User: Which surface does this nanobody cover? Its target is the Type I restriction enzyme HindI endonuclease subunit-like C-terminal domain-containing protein, possibly just one domain of it.

Target: MRPKRFTPLLSHDELAFYDAVAQNQSAVELQGEEVLAQIARELVGVMQRDTKTDWTVRDDVRAKLRSSIKRLLVKYRYPPDKQPEAIKLVIEQMEALAPHYAERARHAG

Starting nanobody: QLQLVESGGGLVQAGGSMRLSCAASRNIRYSRTGWHRQAPGKQRELVAKILLRITNYADSVKGRFTISRDNTKNTVYLQMNSLKVEDTAVYYCAAREGFDEYDYWGQGTQVTVSS

Reply: It covers a mostly helical surface formed by two stretches of the target, roughly Leu9 to Gln23 and Leu89 to His100. Numbering is sequential along each chain, without an antibody scheme. All structures and binding outcomes here are computed predictions, not measurements.

The binder's CDR2 spans both stretches, with Lys49 pairing with target Asp19 and Arg53 with target Glu95. In CDR1, Tyr30 meets two target histidines and Arg32 also pairs with Asp19, while CDR3 lies against the earlier stretch. Each candidate makes substitutions in the parent sequence, the best binder design so far.

User: What happens with Arg32→Phe and Leu51→Asp?

Reply: The predicted effect is strongly negative. In the parent sequence, Arg32 forms a salt bridge with target Asp19, and Leu51 rests against target His12, Leu15 and Ala16. The candidate has no reliable pose. Removing a positive charge while adding a carboxylate near Asp19 plausibly causes repulsion.

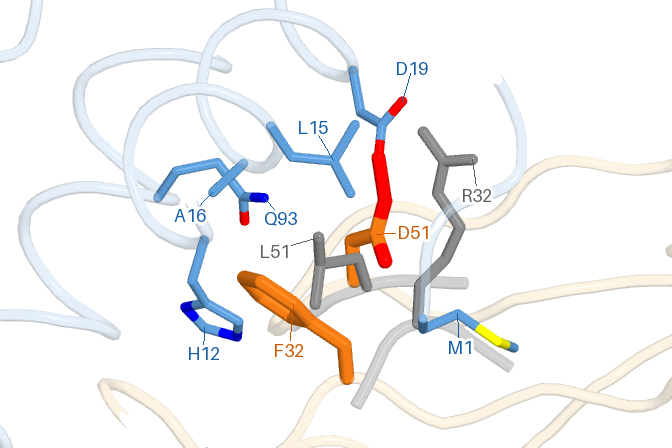
Binder Leu51→Asp and Arg32→Phe near target His12, Leu15 and Asp19, with old side chains gray, new ones orange and target residues blue. Each close-up shows one of several predicted models, with close polar atoms joined by dashes; the discussion ignores those that don't recur across predictions.

User: And Ser31→Ala, Arg53→Phe and Tyr102→Trp?

Reply: This is a far poorer predicted binder, with no dependable placement. Binder Ser31 only grazes target His12, and Tyr102 in CDR3 has no lasting contact. Arg53 seems the likeliest loss, since phenylalanine cannot form its salt bridge with target Glu95.

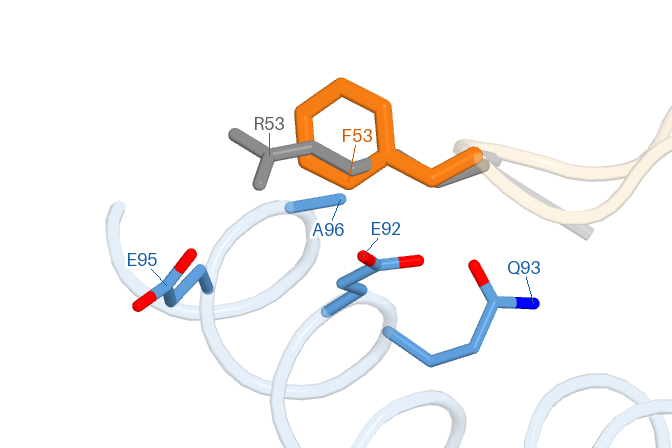
Binder Arg53→Phe beside target Glu92, Glu95 and Ala96.

User: How about Tyr30→Pro with Tyr102→Trp?

Reply: It is far inferior by the score, and its pose is uncertain. Tyr30 lies against target His12 and His100 and makes a backbone hydrogen bond to His12. Proline removes the aromatic ring and constrains the backbone, which could disturb both kinds of contact.

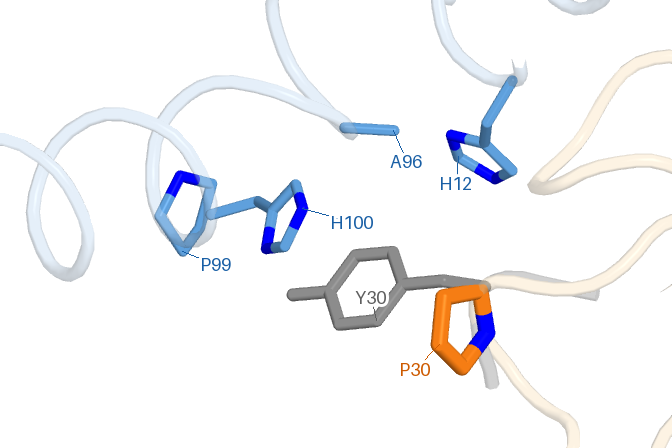
Binder Tyr30→Pro, overlaid on the parent pose, near target His12 and His100.

User: What do Ile54→Val, Phe99→Thr and Tyr102→Gln do?

Reply: Their predicted effect is positive, and this candidate becomes the parent sequence. Val54 keeps isoleucine's contacts with target Asp19, Ala20, Leu89 and Gln93. In CDR3, Thr99 retains target Ser11 but gives up Leu9 and Leu10, while Gln102 stays off the interface. These contacts do not explain the gain.

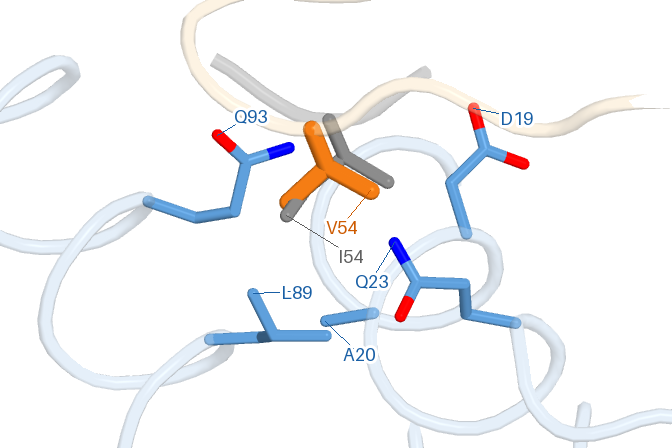
Binder Ile54→Val among target Asp19, Ala20, Leu89 and Gln93.

User: What about Arg53→Ser, Val54→Ile and Thr99→Val?

Reply: The result is a much poorer predicted binder. Ser53 hydrogen-bonds to target Gln93 but loses arginine's salt bridge with Glu95 and its packing against Glu92 and Ala96. Ile54 touches the same residues as valine, and Val99 regains target Leu9 and Leu10, so the shortened side chain at 53 is the likeliest cause.

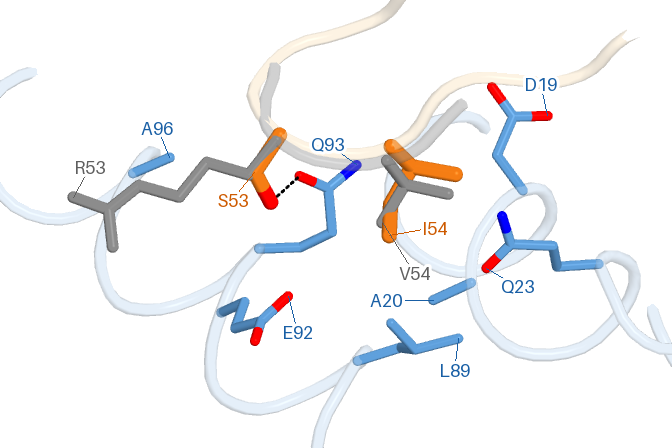
Binder Val54→Ile and Arg53→Ser near target Ala20, Leu89, Glu92 and Gln93.

User: How do Leu52→Val and Arg53→Glu fare?

Reply: By the score they are far inferior, and no clear pose emerges. Leu52 normally reaches target Gln93, Ala96 and Leu97, which may be too far for valine. Glutamate at 53 would also bring a negative charge toward target Glu92 and Glu95.

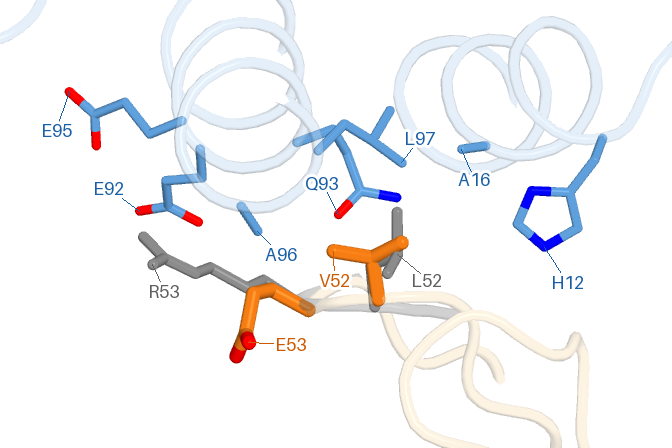
Binder Leu52→Val and Arg53→Glu beside target Glu92, Glu95, Ala96 and Leu97.

User: And Arg32→Leu, Arg96→Leu and Thr99→Ser?

Reply: This is a better predicted binder, and all three substitutions carry forward. Leu32 trades the salt bridge with target Asp19 for contact with Met1. In CDR3, position 96 moves from target Leu15 to Met1 and Arg2, while Ser99 leaves target Ser11 and just brushes Arg2. Binder Asp103 also gains a hydrogen bond to the Met1 backbone. Nonpolar packing against the target's N-terminus may outweigh the lost charge pair.

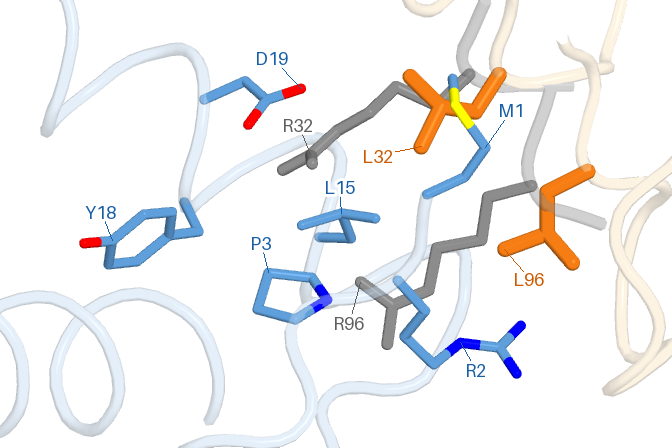
Binder Arg32→Leu and Arg96→Leu near target Met1, Arg2, Leu15 and Asp19.

User: What comes of Leu51→Ser, Arg53→Asp and Gly98→Pro?

Reply: A large negative predicted effect, with no trustworthy pose. Serine offers less surface than Leu51 for packing against the target helix, and Asp53 would face acidic target Glu95. In CDR3, Gly98 makes a backbone hydrogen bond to target Arg2 that proline could disrupt.

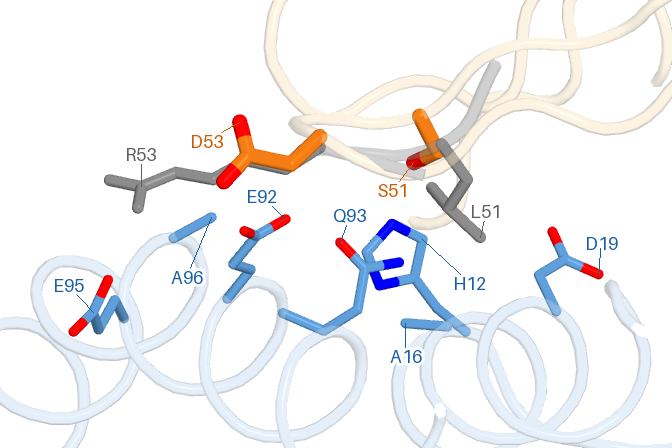
Binder Leu51→Ser and Arg53→Asp, overlaid on the parent pose, near target Ala16, Asp19 and Glu95.

User: What about Tyr30→Ser, Arg53→Tyr and Ala94→Met?

Reply: The candidate is far inferior by the score and cannot be placed reliably. It removes the ring that meets target His100 and the charge that pairs with Glu95. Ala94 in CDR3 already touches target Met1, so a larger residue there might crowd it.

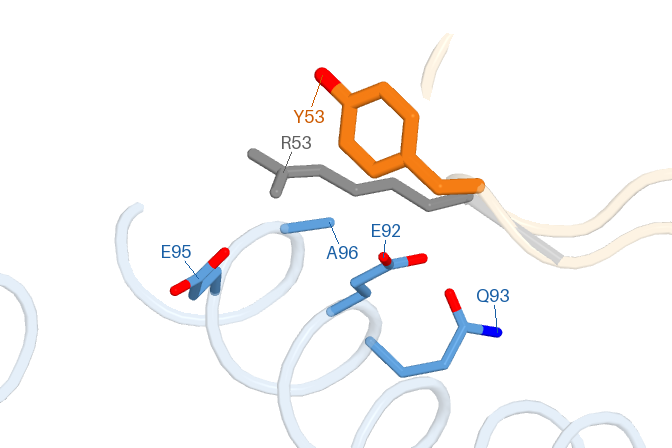
Binder Arg53→Tyr, overlaid on the parent pose, beside target Glu92 and Glu95.

User: And Leu32→Arg, Arg53→Gly and Leu96→Arg?

Reply: They give a far poorer predicted binder without a settled pose. Both leucines that contact target Met1 are gone, and glycine has no side chain to reach Glu95. Earlier designs dock with arginines at 32 and 96, which casts suspicion on Gly53.

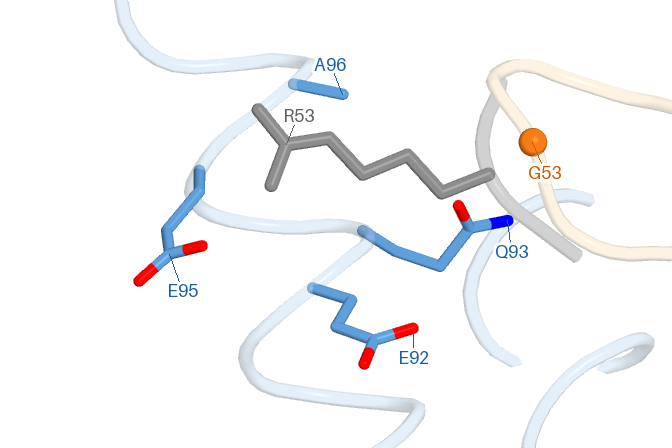
Binder Arg53→Gly, overlaid on the parent pose, near target Glu92, Glu95 and Ala96.

User: How do Tyr30→Pro, Leu51→Ile and Leu52→Val compare?

Reply: The predicted effect is strongly negative, and the new contacts are uncertain. The two leucines lie against target Ala16 and Leu97 respectively, where side chains that branch nearer the backbone may fit differently. However, Pro30 again removes the ring beside target His100 and could account for the loss.

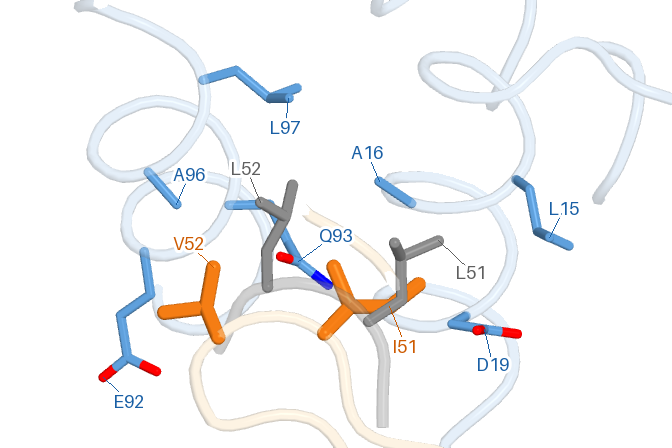
Binder Leu51→Ile and Leu52→Val near target Leu15, Ala16, Ala96 and Leu97.

User: What happens with Tyr30→Lys, Leu32→Ile and Leu96→Gln?

Reply: This one is inferior by the score. Lys30 keeps the backbone bond to target His12 and the contact with His100, adding a hydrogen bond there. Ile32 only skims target Met1 and Leu15, while Gln96 hydrogen-bonds to target Arg2 but leaves Met1. The added polar bonds apparently fail to repay the looser packing.

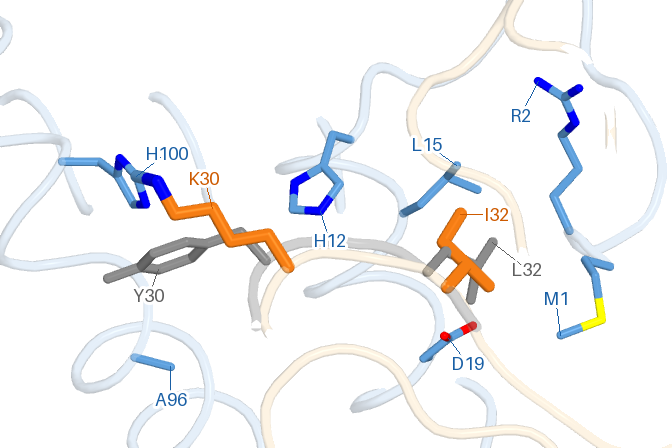
Binder Tyr30→Lys and Leu32→Ile near target Met1, His12, Leu15 and His100.

User: And Arg53→Ser with Val54→Ile?

Reply: That makes a much poorer predicted binder, with no convincing pose. Isoleucine at 54 matches valine's contacts in earlier designs, so losing the salt bridge from Arg53 to target Glu95 is again the more plausible cause.

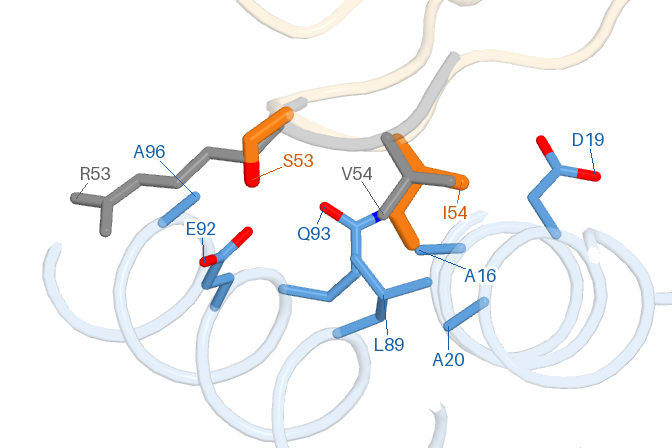
Binder Val54→Ile and Arg53→Ser, overlaid on the parent pose, near target Ala20, Glu92 and Gln93.

User: What do Glu97→Asp, Gly98→Met and Asp100→Thr do in CDR3?

Reply: Their predicted effect is negative. Met98 lies against target His12 and Leu15, but glycine's backbone bond to Arg2 disappears, and binder Leu96 loses target Met1. Positions 97 and 100 have no stable target contact before or after, so any influence they have may come through loop shape.

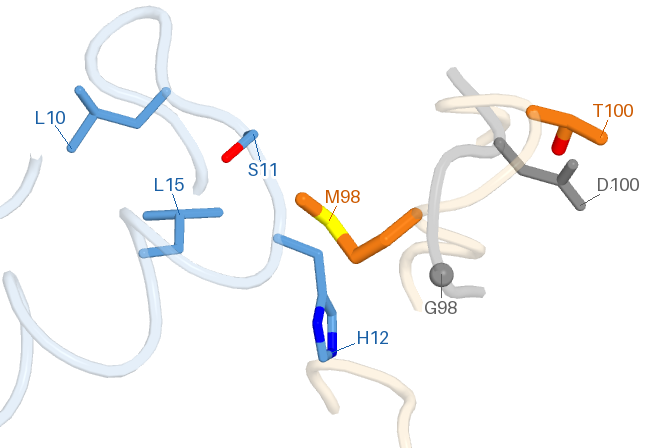
Binder Gly98→Met and Asp100→Thr with target Ser11, His12 and Leu15.

User: How about Leu52→Ser, Val54→Asn and Leu96→Tyr?

Reply: By the score it is far inferior, and its placement is unresolved. Leu52 and Val54 cover target Ala96, Leu97, Ala20 and Leu89, a nonpolar surface that serine and asparagine probably suit poorly. Tyrosine may also be too bulky for Leu96's place beside target Met1 and Arg2.

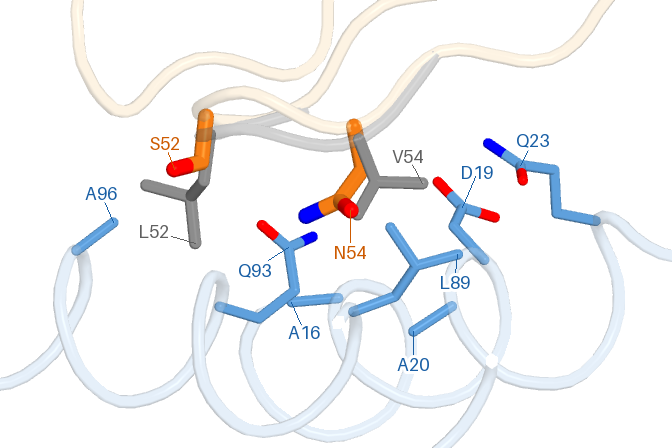
Binder Val54→Asn and Leu52→Ser, overlaid on the parent pose, near target Ala20, Leu89 and Ala96.

User: And Leu32→Arg, Thr55→Pro and Leu96→Arg?

Reply: The predicted effect is sharply negative, leaving no reliable pose. The arginines replace nonpolar contacts at target Met1 and would bring positive charge near Arg2. Proline might also strain CDR2, where Thr55 makes a backbone hydrogen bond to target Gln23.

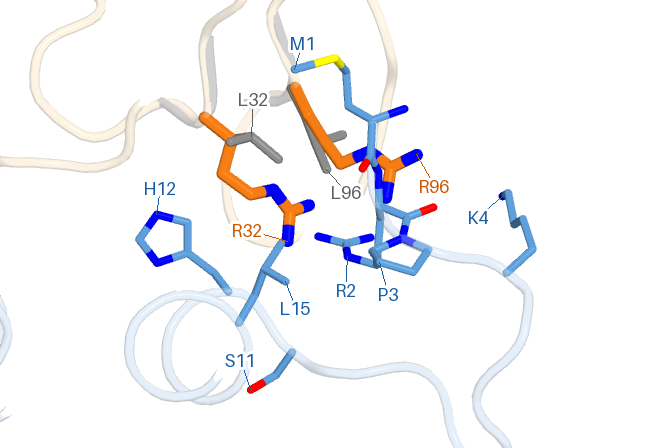
Binder Leu32→Arg and Leu96→Arg, overlaid on the parent pose, near target Met1, Arg2 and Leu15.

User: What about Leu51→Glu, Ala95→Ser and Ser99→Ile?

Reply: This is a far poorer predicted binder whose pose is unclear. In CDR3, Ala95 and Ser99 only graze target Met1 and Arg2 respectively. Glu51 is the main suspect, since it replaces a packed leucine with an acid near target Asp19.

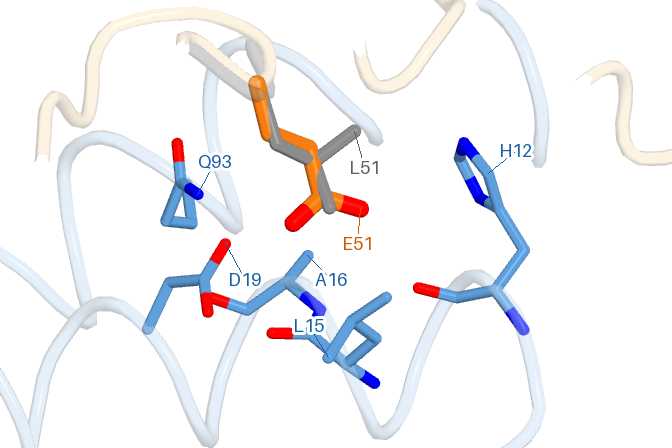
Binder Leu51→Glu, overlaid on the parent pose, near target His12, Ala16 and Asp19.

User: And Leu51→Thr with Gly98→Met?

Reply: It is far superior by the score and becomes the parent sequence. Thr51 gives up leucine's contacts with target His12, Leu15 and Ala16 and hydrogen-bonds to Asp19, keeping its backbone bond to Gln93. Binder Leu32 leaves target Met1 and now covers that vacated patch. Met98 exchanges the bond to target Arg2 for packing against His12 and His100.

Elsewhere, binder Tyr30 gains target Leu97 and a hydrogen bond to the His100 backbone, while binder Leu52 loses Gln93. The smaller residue at 51 may let the loops settle around His12. Met98 also appears in an inferior candidate, and neither substitution is tested alone, so the credit goes to the pair.

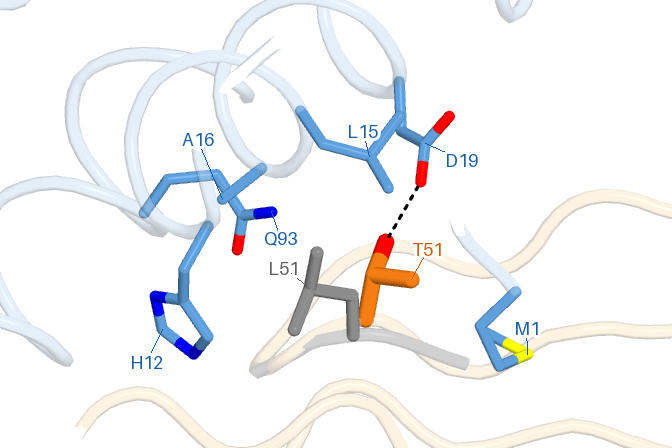
Binder Leu51→Thr among target His12, Leu15, Ala16, Asp19 and Gln93.

User: What happens with Leu32→Arg, Thr51→Leu and Thr55→Pro?

Reply: The predicted effect is strongly negative. Arg32 leaves the target's His12 patch for Met1 and a salt bridge with Asp19, while Leu51 reoccupies the patch and loses threonine's bond to Asp19. Pro55 keeps the backbone bond to target Gln23. Binder Tyr30 loses its added contacts, and Lys49 no longer packs against Asp19. This looks like a reversal of the previous rearrangement, for which the restored salt bridge does not compensate.

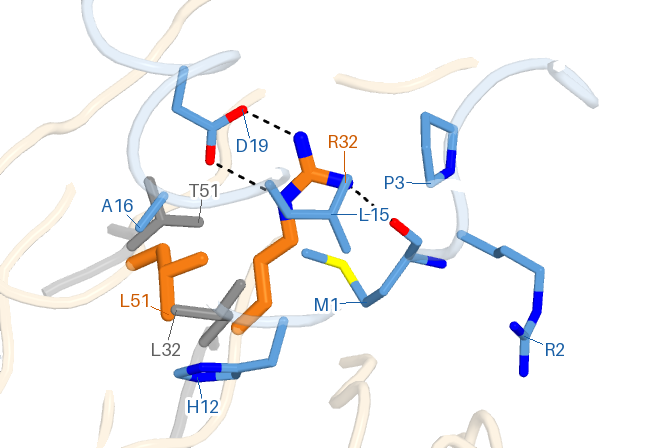
Binder Leu32→Arg and Thr51→Leu near target Met1, His12, Leu15 and Asp19.

User: Which design is best overall?

Reply: The one carrying Arg32→Leu, Leu51→Thr, Ile54→Val, Arg96→Leu, Gly98→Met, Phe99→Ser and Tyr102→Gln relative to the start. It is a far better predicted binder than the starting nanobody, with a confidently modelled interface.

Final nanobody: QLQLVESGGGLVQAGGSMRLSCAASRNIRYSLTGWHRQAPGKQRELVAKITLRVTNYADSVKGRFTISRDNTKNTVYLQMNSLKVEDTAVYYCAALEMSDEQDYWGQGTQVTVSS

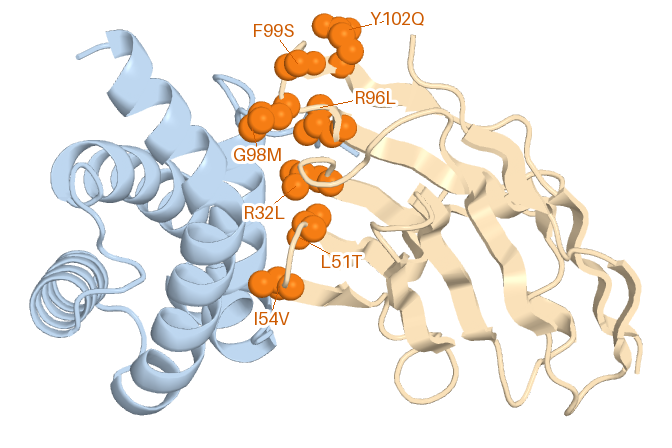
The final complex, with the target pale blue, the binder pale orange and side chains that differ from the start as orange spheres.

User: What does this target want from a binder?

Reply: The predictions favor a CDR2 that bridges both helical stretches. Binder Lys49 and Thr51 offer a positive charge and a hydroxyl to target Asp19, while Leu52 and Val54 cover nonpolar surface. Arg53 pairs with target Glu95, and backbone bonds secure the loop to target Gln93 and Gln23.

Around that core, they favor aromatic or nonpolar side chains near target His12: binder Tyr30 and Met98 toward His100, Leu32 over Leu15 and Ala16, and Leu96 toward Arg2. Binder Glu101 adds a salt bridge with that arginine.

They disfavor replacing Arg53, since every candidate that does so is a far poorer predicted binder. Acids at 51, proline at 30, polar residues at 52 and 54, and a return to arginine at 32 also look unfavorable. Because these substitutions always arrive with others, each preference remains an inference.